# Fitting a minibinder to a PfkB carbohydrate kinase

How can a small helical protein cover a surface where greasy side chains lie among charges and exposed backbone? Burying nonpolar groups is generally favorable, but polar groups that lose their water need new partners. That is the problem posed by the strands and loops of this target, a carbohydrate kinase PfkB domain-containing protein from Alphaproteobacteria.

Target sequence: MNFQMHSMSASYGQVVGTGLVALDRIHVDEQEPLFEELGGSCGNVLISLAMLGRSVIPLLRLGTDRVGERLERDLRLAGADTKLVWLDEEIRTPVIVEMLDLASSDHSFSFVCPHSFERFGGFEPITLRELEPARPAVSSCAVFYADRVSAAICDAMEAAADGGAIVHFEPSSISDPDLFERALSAAHIFKYSADRLDPDVAERLRPEAFSIVTAGRFGLEVRHDGAAYRCEAIDAGVVKDTCGAGDMVTLGLIDAIIQAGVRGSEGLSLPIVLSGVKSGQRLAAANCAYIGARGLFRERGPQHARTILAAF

Starting binder: MLSLKEFFRGKRLMNKFIRENPDGNLDDFIEHLKKIVDPEFYEKFKKFLEEHFDEDDYKELKDLNS

A model of the two together, with the target as the first chain:
Amino acid sequence: MNFQMHSMSASYGQVVGTGLVALDRIHVDEQEPLFEELGGSCGNVLISLAMLGRSVIPLLRLGTDRVGERLERDLRLAGADTKLVWLDEEIRTPVIVEMLDLASSDHSFSFVCPHSFERFGGFEPITLRELEPARPAVSSCAVFYADRVSAAICDAMEAAADGGAIVHFEPSSISDPDLFERALSAAHIFKYSADRLDPDVAERLRPEAFSIVTAGRFGLEVRHDGAAYRCEAIDAGVVKDTCGAGDMVTLGLIDAIIQAGVRGSEGLSLPIVLSGVKSGQRLAAANCAYIGARGLFRERGPQHARTILAAF
Amino acid sequence: MLSLKEFFRGKRLMNKFIRENPDGNLDDFIEHLKKIVDPEFYEKFKKFLEEHFDEDDYKELKDLNS
């Protein structure tokens, strides 16, 4: 075995990411919490990449509270480099209650505690204070992930793009149209749910960038250079919880980009994107058999997830 | 005071209303709730909302639901 090839592969393909990281508190069928685990769309993607052995640097502001300390620890124990996770006394770290109905496989969310009626903290973006020490990592990473915007996040996306990263932008809403336009202009991959955003939002995306619109059981569509490519949904069989399915697709996509050794937007190709989203769809379908956004990882482990991503 | 079961009942109804009424607001949900549940539950959940949940919270819940 060539030790140098392993070293080059292991050191290449760093992911820096920022966005929603929260503690998921999971209730099933109106019972007491079954368990808690790190969640949020950004959290799910980054911790899963780390568990798969990828080089991951979360760029986050969390509270100095018990939840924030736990989330930083969970990321670090999963193998992420948490040097850019900032704990701030002025922040209450997000907690999201998931309420799963097993009979219907429907899930609902609450950011209010069902016992104390305490309102949990909301997402707090990085500011310039957190970005400045992050600039070396941002400018040198292979993939930059963001699912939220702020002035500092847009600055980071632009710096990542200038440094040759693939910028992955995956918003759930449009909170600030001007910041959204900056983020969209920096993105090489724009992924969104048809349930959350009108497809018109993708009209201003550069034609050489990739848009990926997901539609749940109807699959997804990749758009690039004026053409559309449909990827049919994979039948999951027995479904317990579809929470996190979109994050599993994103995981497959980013893992494929890193596996292919992509550096710079010129290296990103339709075959890589299609292969990545299809491997992600296999992972998403498998994940649906388990409770929680990352149930497959919890119940079967990261090596099993790797096997599913590698299947043809 | 709401029990755990009553909390989940009310939150499930609210999440459903949000999905079915994308243009609605918190007051619209409260009016809807009065029509579809028994008066005892209505008063308990309305009181919970008055004390712990406002229009900004409603908008944030809309962002969590697709």
């Amino acid at each position: 075995m060539n030790f140098q090839m392993h070293s080059m592969s292991a050191s290449y393909g760093q992911v820096v990411g920022t966005g929603l990281v929260a503690l998921d508190r999971i209730h099933v069928d109106e019972q007491e919490p079954l368990f808690e685990e790190l969640g949020g769309s950004c959290g799910n993607v980054l911790i899963s990449l780390a568990m798969l052995g990828r080089s991951v640097i979360p760029l986050l502001r969390l509270g100095t509270d018990r939840v924030g300390e736990r989330l930083e620890r969970d990321l670090r124990l999963a193998g992420a480099d948490t040097k850019l996770v900032w704990l701030d006394e002025e922040i209450r770290t997000p907690v999201i209650v998931e309420m799963l109905d097993l009979a219907s496989s429907d899930h609902s969310f609450s950011f209010v505690c069902p016992h104390s009626f305490e309102r949990f903290g909301g997402f707090e973006p990085i500011t310039l204070r957190e970005l400045e020490p992050a600039r070396p990592a941002v400018s040198s990473c292979a993939v930059f992930y963001a699912d939220r915007v702020s002035a500092a996040i847009c600055d980071a996306m632009e710096a990542a793009a200038d440094g040759g990263a693939i910028v992955h932008f995956e918003p759930s809403s449009i909170s600030d149209p001007d910041l959204f336009e900056r983020a969209l202009s920096a993105a090489h991959i724009f992924k969104y749910s048809a349930d959350r955003l009108d497809p018109d939002v993708a009209e201003r995306l550069r034609p050489e960038a990739f848009s990926i619109v997901t539609a749940g059981r109807f699959g997804l569509e990749v758009r690039h250079d004026g053409a559309a490519y449909r990827c049919e949904a994979i039948d999951a069989g027995v479904v317990k919880d579809t929470c996190g399915a979109g994050d599993m697709v994103t995981l497959g996509l980013i893992d494929a980009i890193i596996q292919a050794g992509v550096r710079g937007s010129e290296g990103l190709s339709l075959p890589i994107v299609l292969s990545g989203v299809k491997s992600g769809q296999r992972l998403a379908a498998a994940n649906c058999a388990y409770i929680g956004a990352r149930g497959l990882f919890r119940e079967r482990g990261p090596q099993h997830a790797r096997t599913i991503l590698a299947a043809f | 005071m709401l029990s755990l079961k009553e909390f989940f009942r009310g939150k499930r109804l609210m999440n459903k209303f949000i999905r079915e009424n994308p243009d609605g607001n918190l007051d619209d949900f409260i009016e809807h709730l009065k029509k579809i549940v028994d008066p005892e539950f209505y008063e308990k959940f309305k009181k919970f909302l008055e004390e712990h949940f406002d229009e900004d919270d409603y908008k944030e819940l809309k962002d969590l639901n697709s």

All structures and binding effects here come from computation, not from measurement. Each trial mutates the parent, meaning the best design so far.

## Y42F and E60V

Binder Y42 has no steady target contact, while E60 rests on target F111 and forms a salt bridge with R119. Where does the Y42F, E60V variant stand?

Level with the parent in predicted binding, so neither mutation is kept. V60 still meets F111, which suggests that this salt bridge is dispensable.

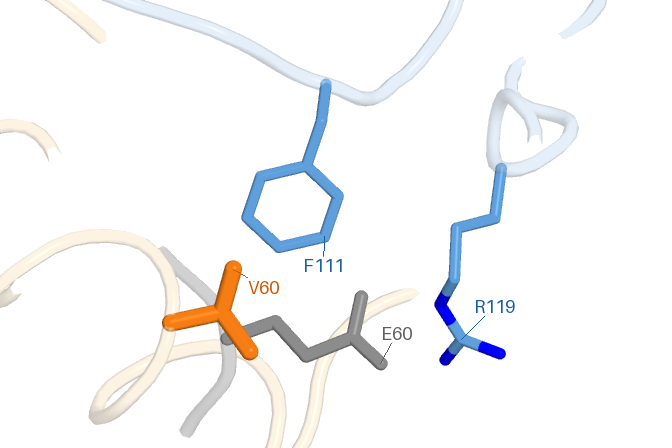
E60V beside target F111 and R119, with the old side chain gray, the new one orange and target residues blue. The close-ups each come from a single predicted structure, whose polar contacts are dashed; the text follows the consensus of the predictions, so the two can differ.

## K11F

In helix 1, binder K11 lies against target M99 and S110, hydrogen bonding to the latter. Is K11F a gain or a loss?

A predicted gain, and it is carried forward. F11 gives up the hydrogen bond but keeps both neighbors and reaches target V112, as binder F53 now does too. A ring probably suits this largely nonpolar patch better than a charge.

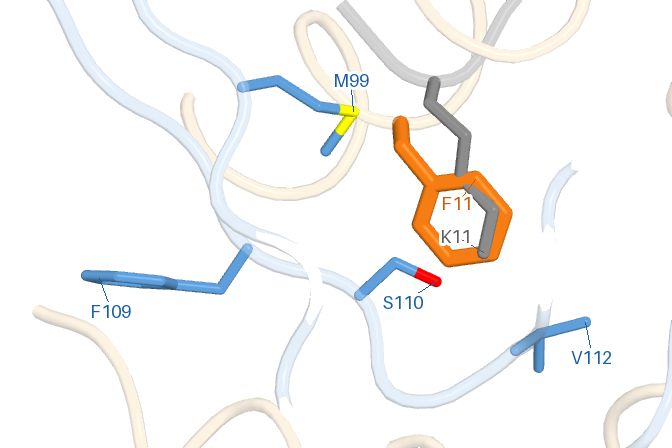
K11F with target M99, F109, S110 and V112.

## N65Q

Binder N65, in the terminal loop, only grazes target F109 and R196. Does the binder attach better after N65Q?

No, it is expected to attach about as before, and the parent stays. The longer glutamine leans on R196, apparently to little effect.

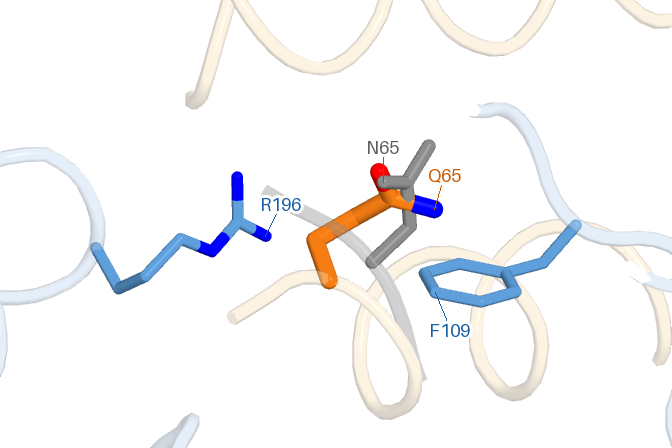
N65Q near target F109 and R196.

## L4N and D57E

Binder L4 sits on target P114, while D57 touches target F111 and pairs with the charge of R119. Where do L4N and D57E leave the design?

Behind the parent in modelled binding, so both are dropped. N4 merely brushes target E32, P114 and H115. E57 keeps the salt bridge but leaves F111, and binder F53 loses target V112. Poorer nonpolar packing at either site could be responsible.

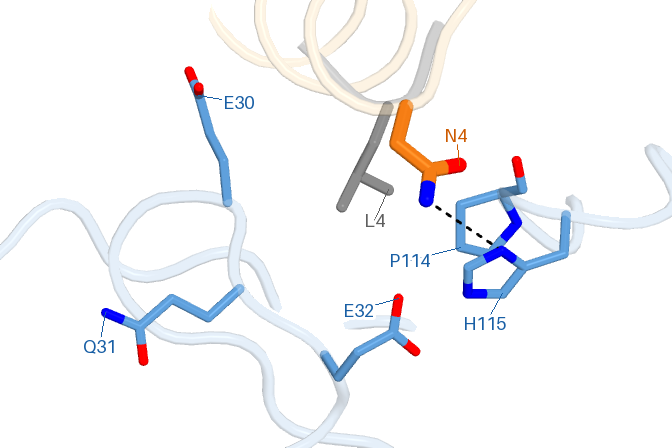
L4N among target E30, Q31, E32, P114 and H115.

## F8I and E60V

Binder F8 contacts target H27, E30 and M99, and E60 still meets target F111 and R119. Do F8I and E60V help or hurt?

They are predicted to help, and both join the parent. I8 keeps the same neighbors and V60 stays on F111. Binder D54 now pairs with R119, and binder L4 reaches target E32. Since the earlier pair containing E60V was neutral, a better fit of the smaller isoleucine is plausible, though no trial isolates it.

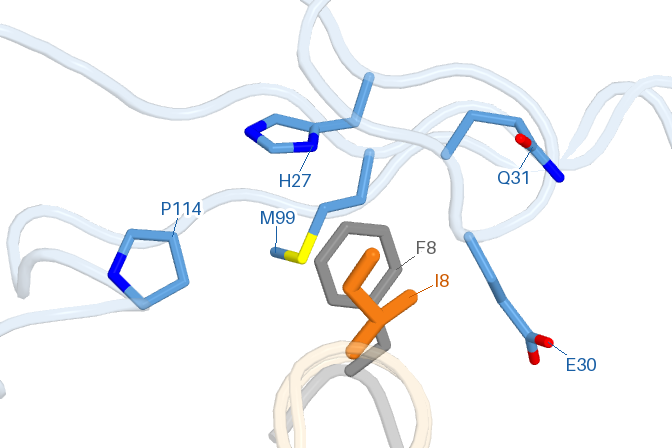
F8I with target H27, E30, Q31, M99 and P114.

## F7V and L64W

Binder F7 nestles among target S110, V112, C113, P114 and F117, while L64 covers target I96 and F109. Is attachment better after F7V and L64W?

No, it is computed to be far worse, and both are discarded. No reliable bound arrangement emerges. Valine may leave a hollow, or tryptophan may crowd its site.

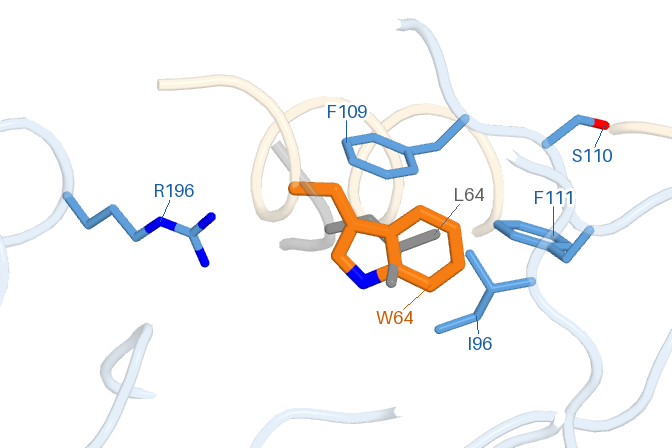
L64W with target I96, F109, S110, F111 and R196.

## I8F and F11Y

Binder I8 touches target H27, E30 and M99, and F11 touches target M99, S110 and V112. How does the I8F, F11Y variant compare?

Its predicted binding trails the parent, which stays. F8 adds target P114, but V112 loses both binder position 11 and F53, and binder R12 leaves target D101. The tyrosine hydroxyl may suit this patch poorly, or the restored ring may shift the helix.

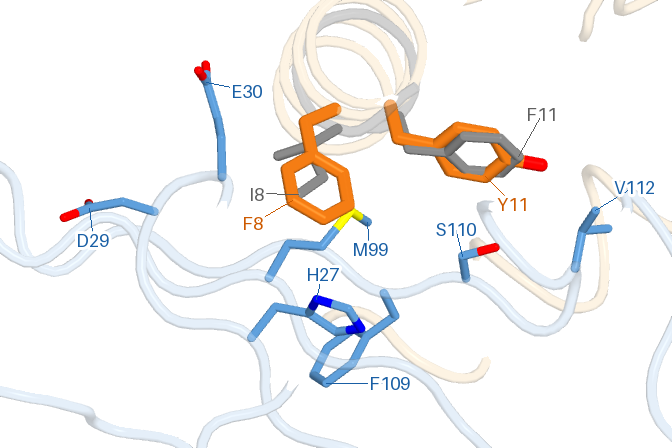
I8F and F11Y with target H27, D29, E30, M99, F109, S110 and V112.

## I36V and N65V

Binder I36, in helix 2, makes no lasting target contact, and N65 skims target F109 and R196. Are I36V and N65V a gain or a loss?

A computed gain, so both are kept. The backbone of V65 hydrogen bonds to R196, V36 stays off the interface, and binder D54 loses its bridge to target R119. A backbone bond does not require valine, so the contacts leave the gain largely unexplained.

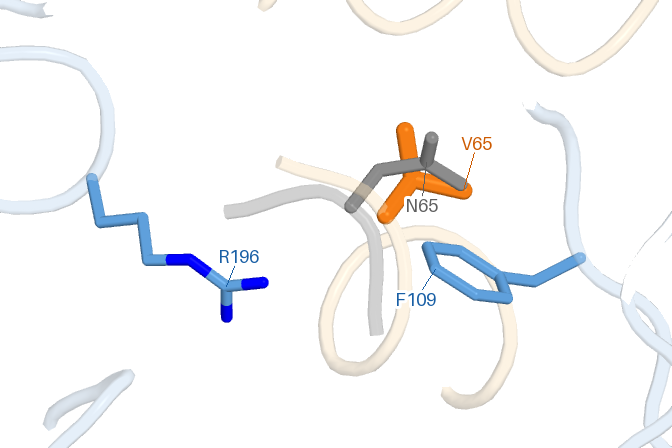
N65V beside target F109 and R196.

## L13I

Binder L13 belongs to helix 1 but has no regular partner on the target. Does L13I make the binder hold better?

No, the modelled hold is about the same, and the parent stays. Isoleucine is similarly nonpolar and finds no partner either.

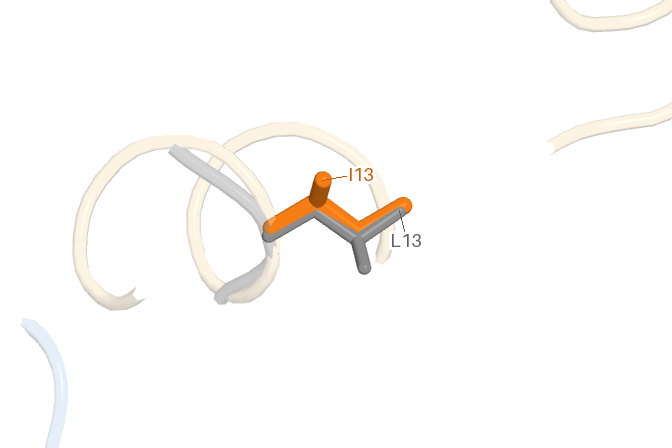
L13I, with no target residue close enough to draw.

## L4H and R12Y

Binder L4 lies against target Q31, E32 and P114. Binder R12 forms a salt bridge with target E30, hydrogen bonds to the L100 backbone and touches D101. Where does the L4H, R12Y variant stand?

Far behind in predicted binding, without a trustworthy pose, so it is dropped. Tyrosine cannot replace the salt bridge, and histidine is more polar than leucine. Either change could matter.

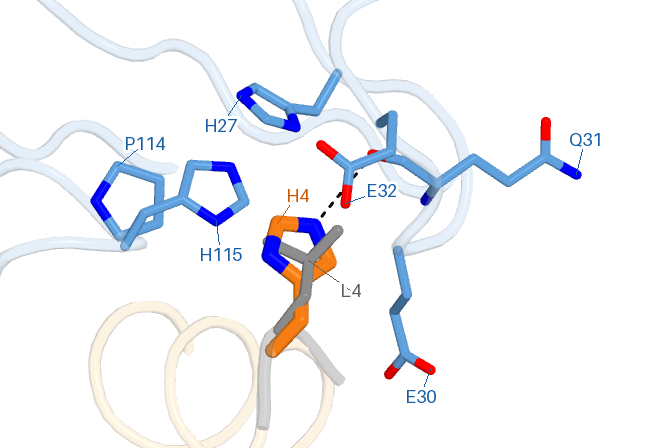
L4H among target H27, E30, Q31, E32, P114 and H115.

## D23N and V65N

Binder D23 sits in a loop off the interface, while V65 bonds to target R196 through its backbone. Do D23N and V65N bring a gain or a loss?

A predicted loss, and the parent stays. N65 keeps the backbone bond, N23 has no steady contact, and binder L61 even gains target F109. The contacts do not explain this result.

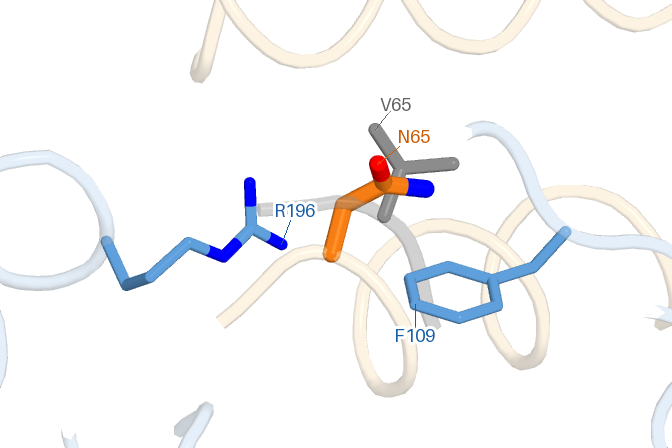
V65N near target F109 and R196.

## I8F and R9E

Binder I8 meets target H27, E30 and M99, whereas its neighbor R9 has no stable contact. Does the binder attach better with I8F and R9E?

No, it is expected to attach less well, and neither is kept. F8 adds target P114, but E9 lies near the like charge of E30. Binder K5 loses E30, and binder L4 loses target Q31 and E32. Repulsion is a plausible cause, though both setbacks involving I8F also cast suspicion on the ring.

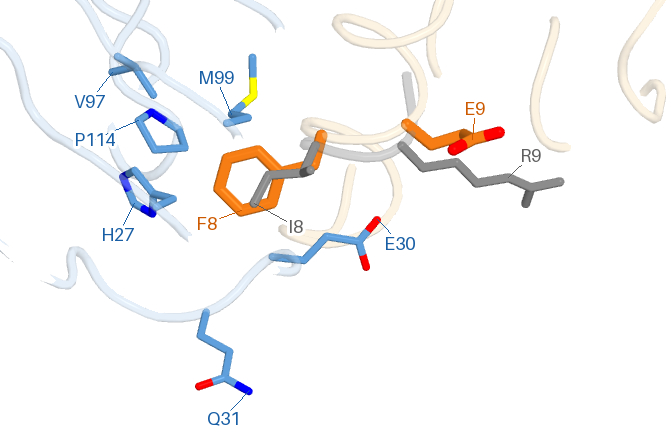
I8F and R9E with target H27, E30, Q31, V97, M99 and P114.

## E31A and E43Q

Binder E31 and E43, in helices 2 and 3, lack steady target contacts. Where do E31A and E43Q place the design?

Even with the parent in computed binding, so neither is adopted. Both replacements stay off the interface, where removing the charges seems to matter little.

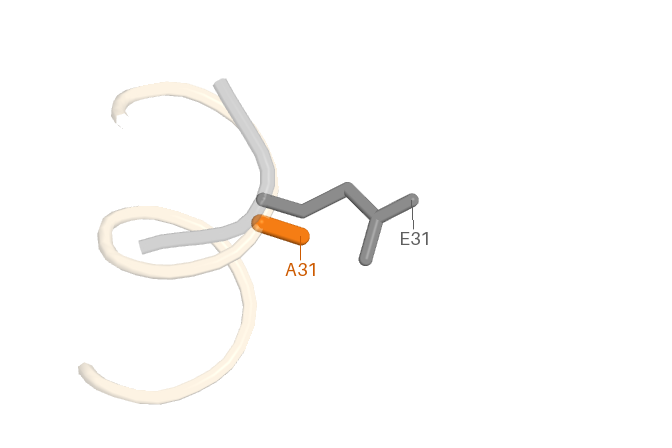
E31A, with no target residue within drawing range.

## F7L and F48V

Binder F7 spans target S110, V112, C113, P114 and F117, and binder F48 meets F117 from helix 3. Do F7L and F48V help or hurt?

They are predicted to hurt greatly, leaving no dependable pose, and both are rejected. The smaller side chains probably cannot fill the space around F117, although their separate effects are unknown.

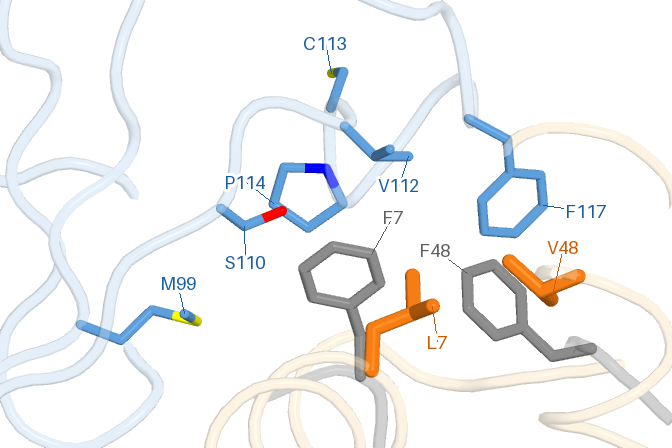
F7L and F48V with target M99, S110, V112, C113, P114 and F117.

## Y42F and E51D

Neither Y42 nor E51, both in binder helix 3, consistently touches the target. Is attachment better after Y42F and E51D?

No, it is modelled as much the same, and the parent stays. These conservative mutations create no steady contacts.

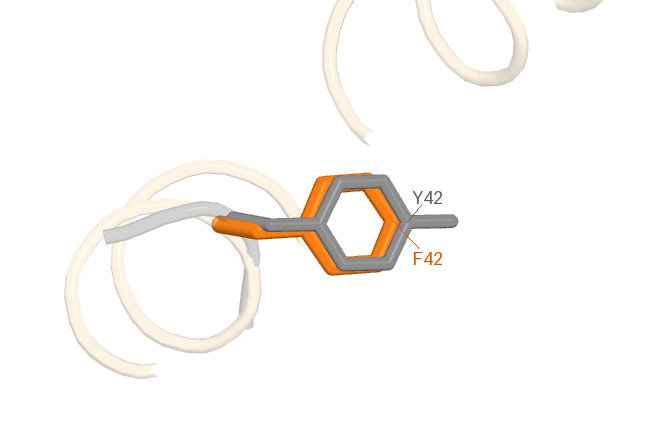
Y42F, with no target residue near enough to show.

## L64P and V65E

Binder L64 rests on target I96 and F109, and the V65 backbone bonds to target R196. Where does the L64P, V65E variant fall?

Behind the parent in predicted binding, so it is set aside. P64 moves to target F111, while E65 gains a salt bridge with target R148 and hydrogen bonds to S172. Binder F11, R19 and F53 lose target V112, H107 and F111, respectively. Proline may distort the end of helix 4, or the new polar contacts may pull the binder out of place.

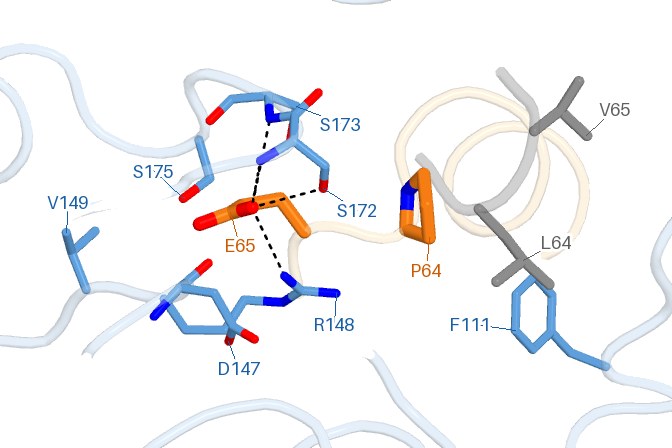
V65E and L64P, with the old binder laid onto the new pose, near target F111, R148, S172 and S173.

## F53Y and L61F

Binder F53 reaches from a loop to target F111 and V112, and binder L61 also touches F111. Are F53Y and L61F a gain or a loss?

A large predicted loss, with no convincing bound structure, so neither is kept. The space around F111 may not accommodate an added hydroxyl or a bulkier ring.

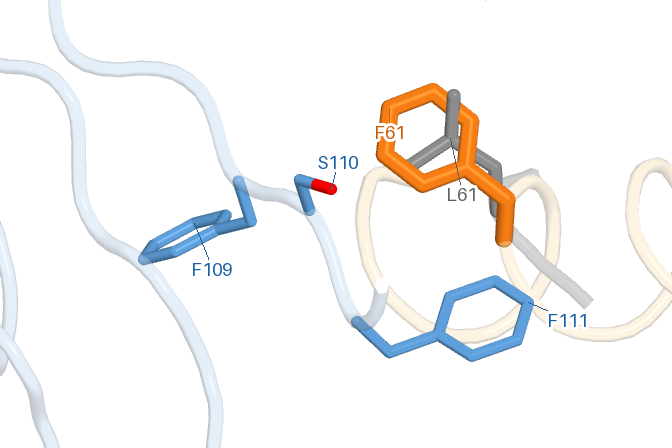
L61F beside target F109, S110 and F111.

## What does this target want from a binder?

The best design carries F8I, K11F, I36V, E60V and N65V, and is predicted to bind far better than the start.

Final binder: MLSLKEFIRGFRLMNKFIRENPDGNLDDFIEHLKKVVDPEFYEKFKKFLEEHFDEDDYKVLKDLVS

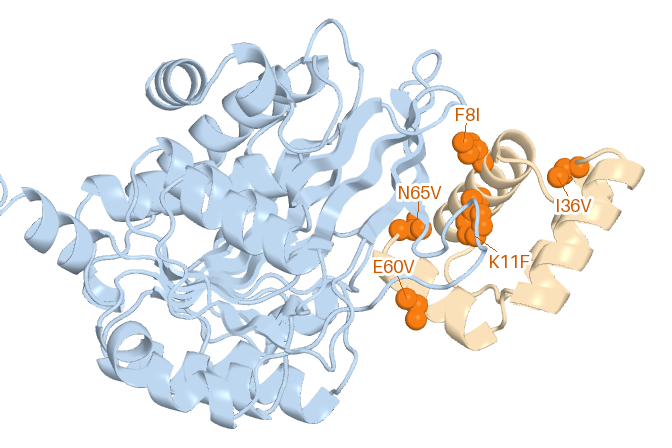
The final complex, with the target pale blue, the binder pale orange and side chains that differ from the start as orange spheres.

The predictions favor a nonpolar center, with binder phenylalanines at 7, 11, 48 and 53 covering target M99, F111, V112, P114 and F117. Around them, they favor aliphatic side chains at binder 4, 8, 61 and 64, with valine acceptable at 60 and possibly helpful at 65. The favored design also retains salt bridges from binder R12 to target E30 and binder D57 to target R119, plus hydrogen bonds from binder N15 and R19 to the target backbone.

The warnings all come from paired mutations, so individual blame is uncertain. The predictions discourage shrinking binder 7 and 48, enlarging 61 or 64, adding polarity at 4, 11 or 53, replacing R12, putting proline at 64, and placing a negative charge beside target E30.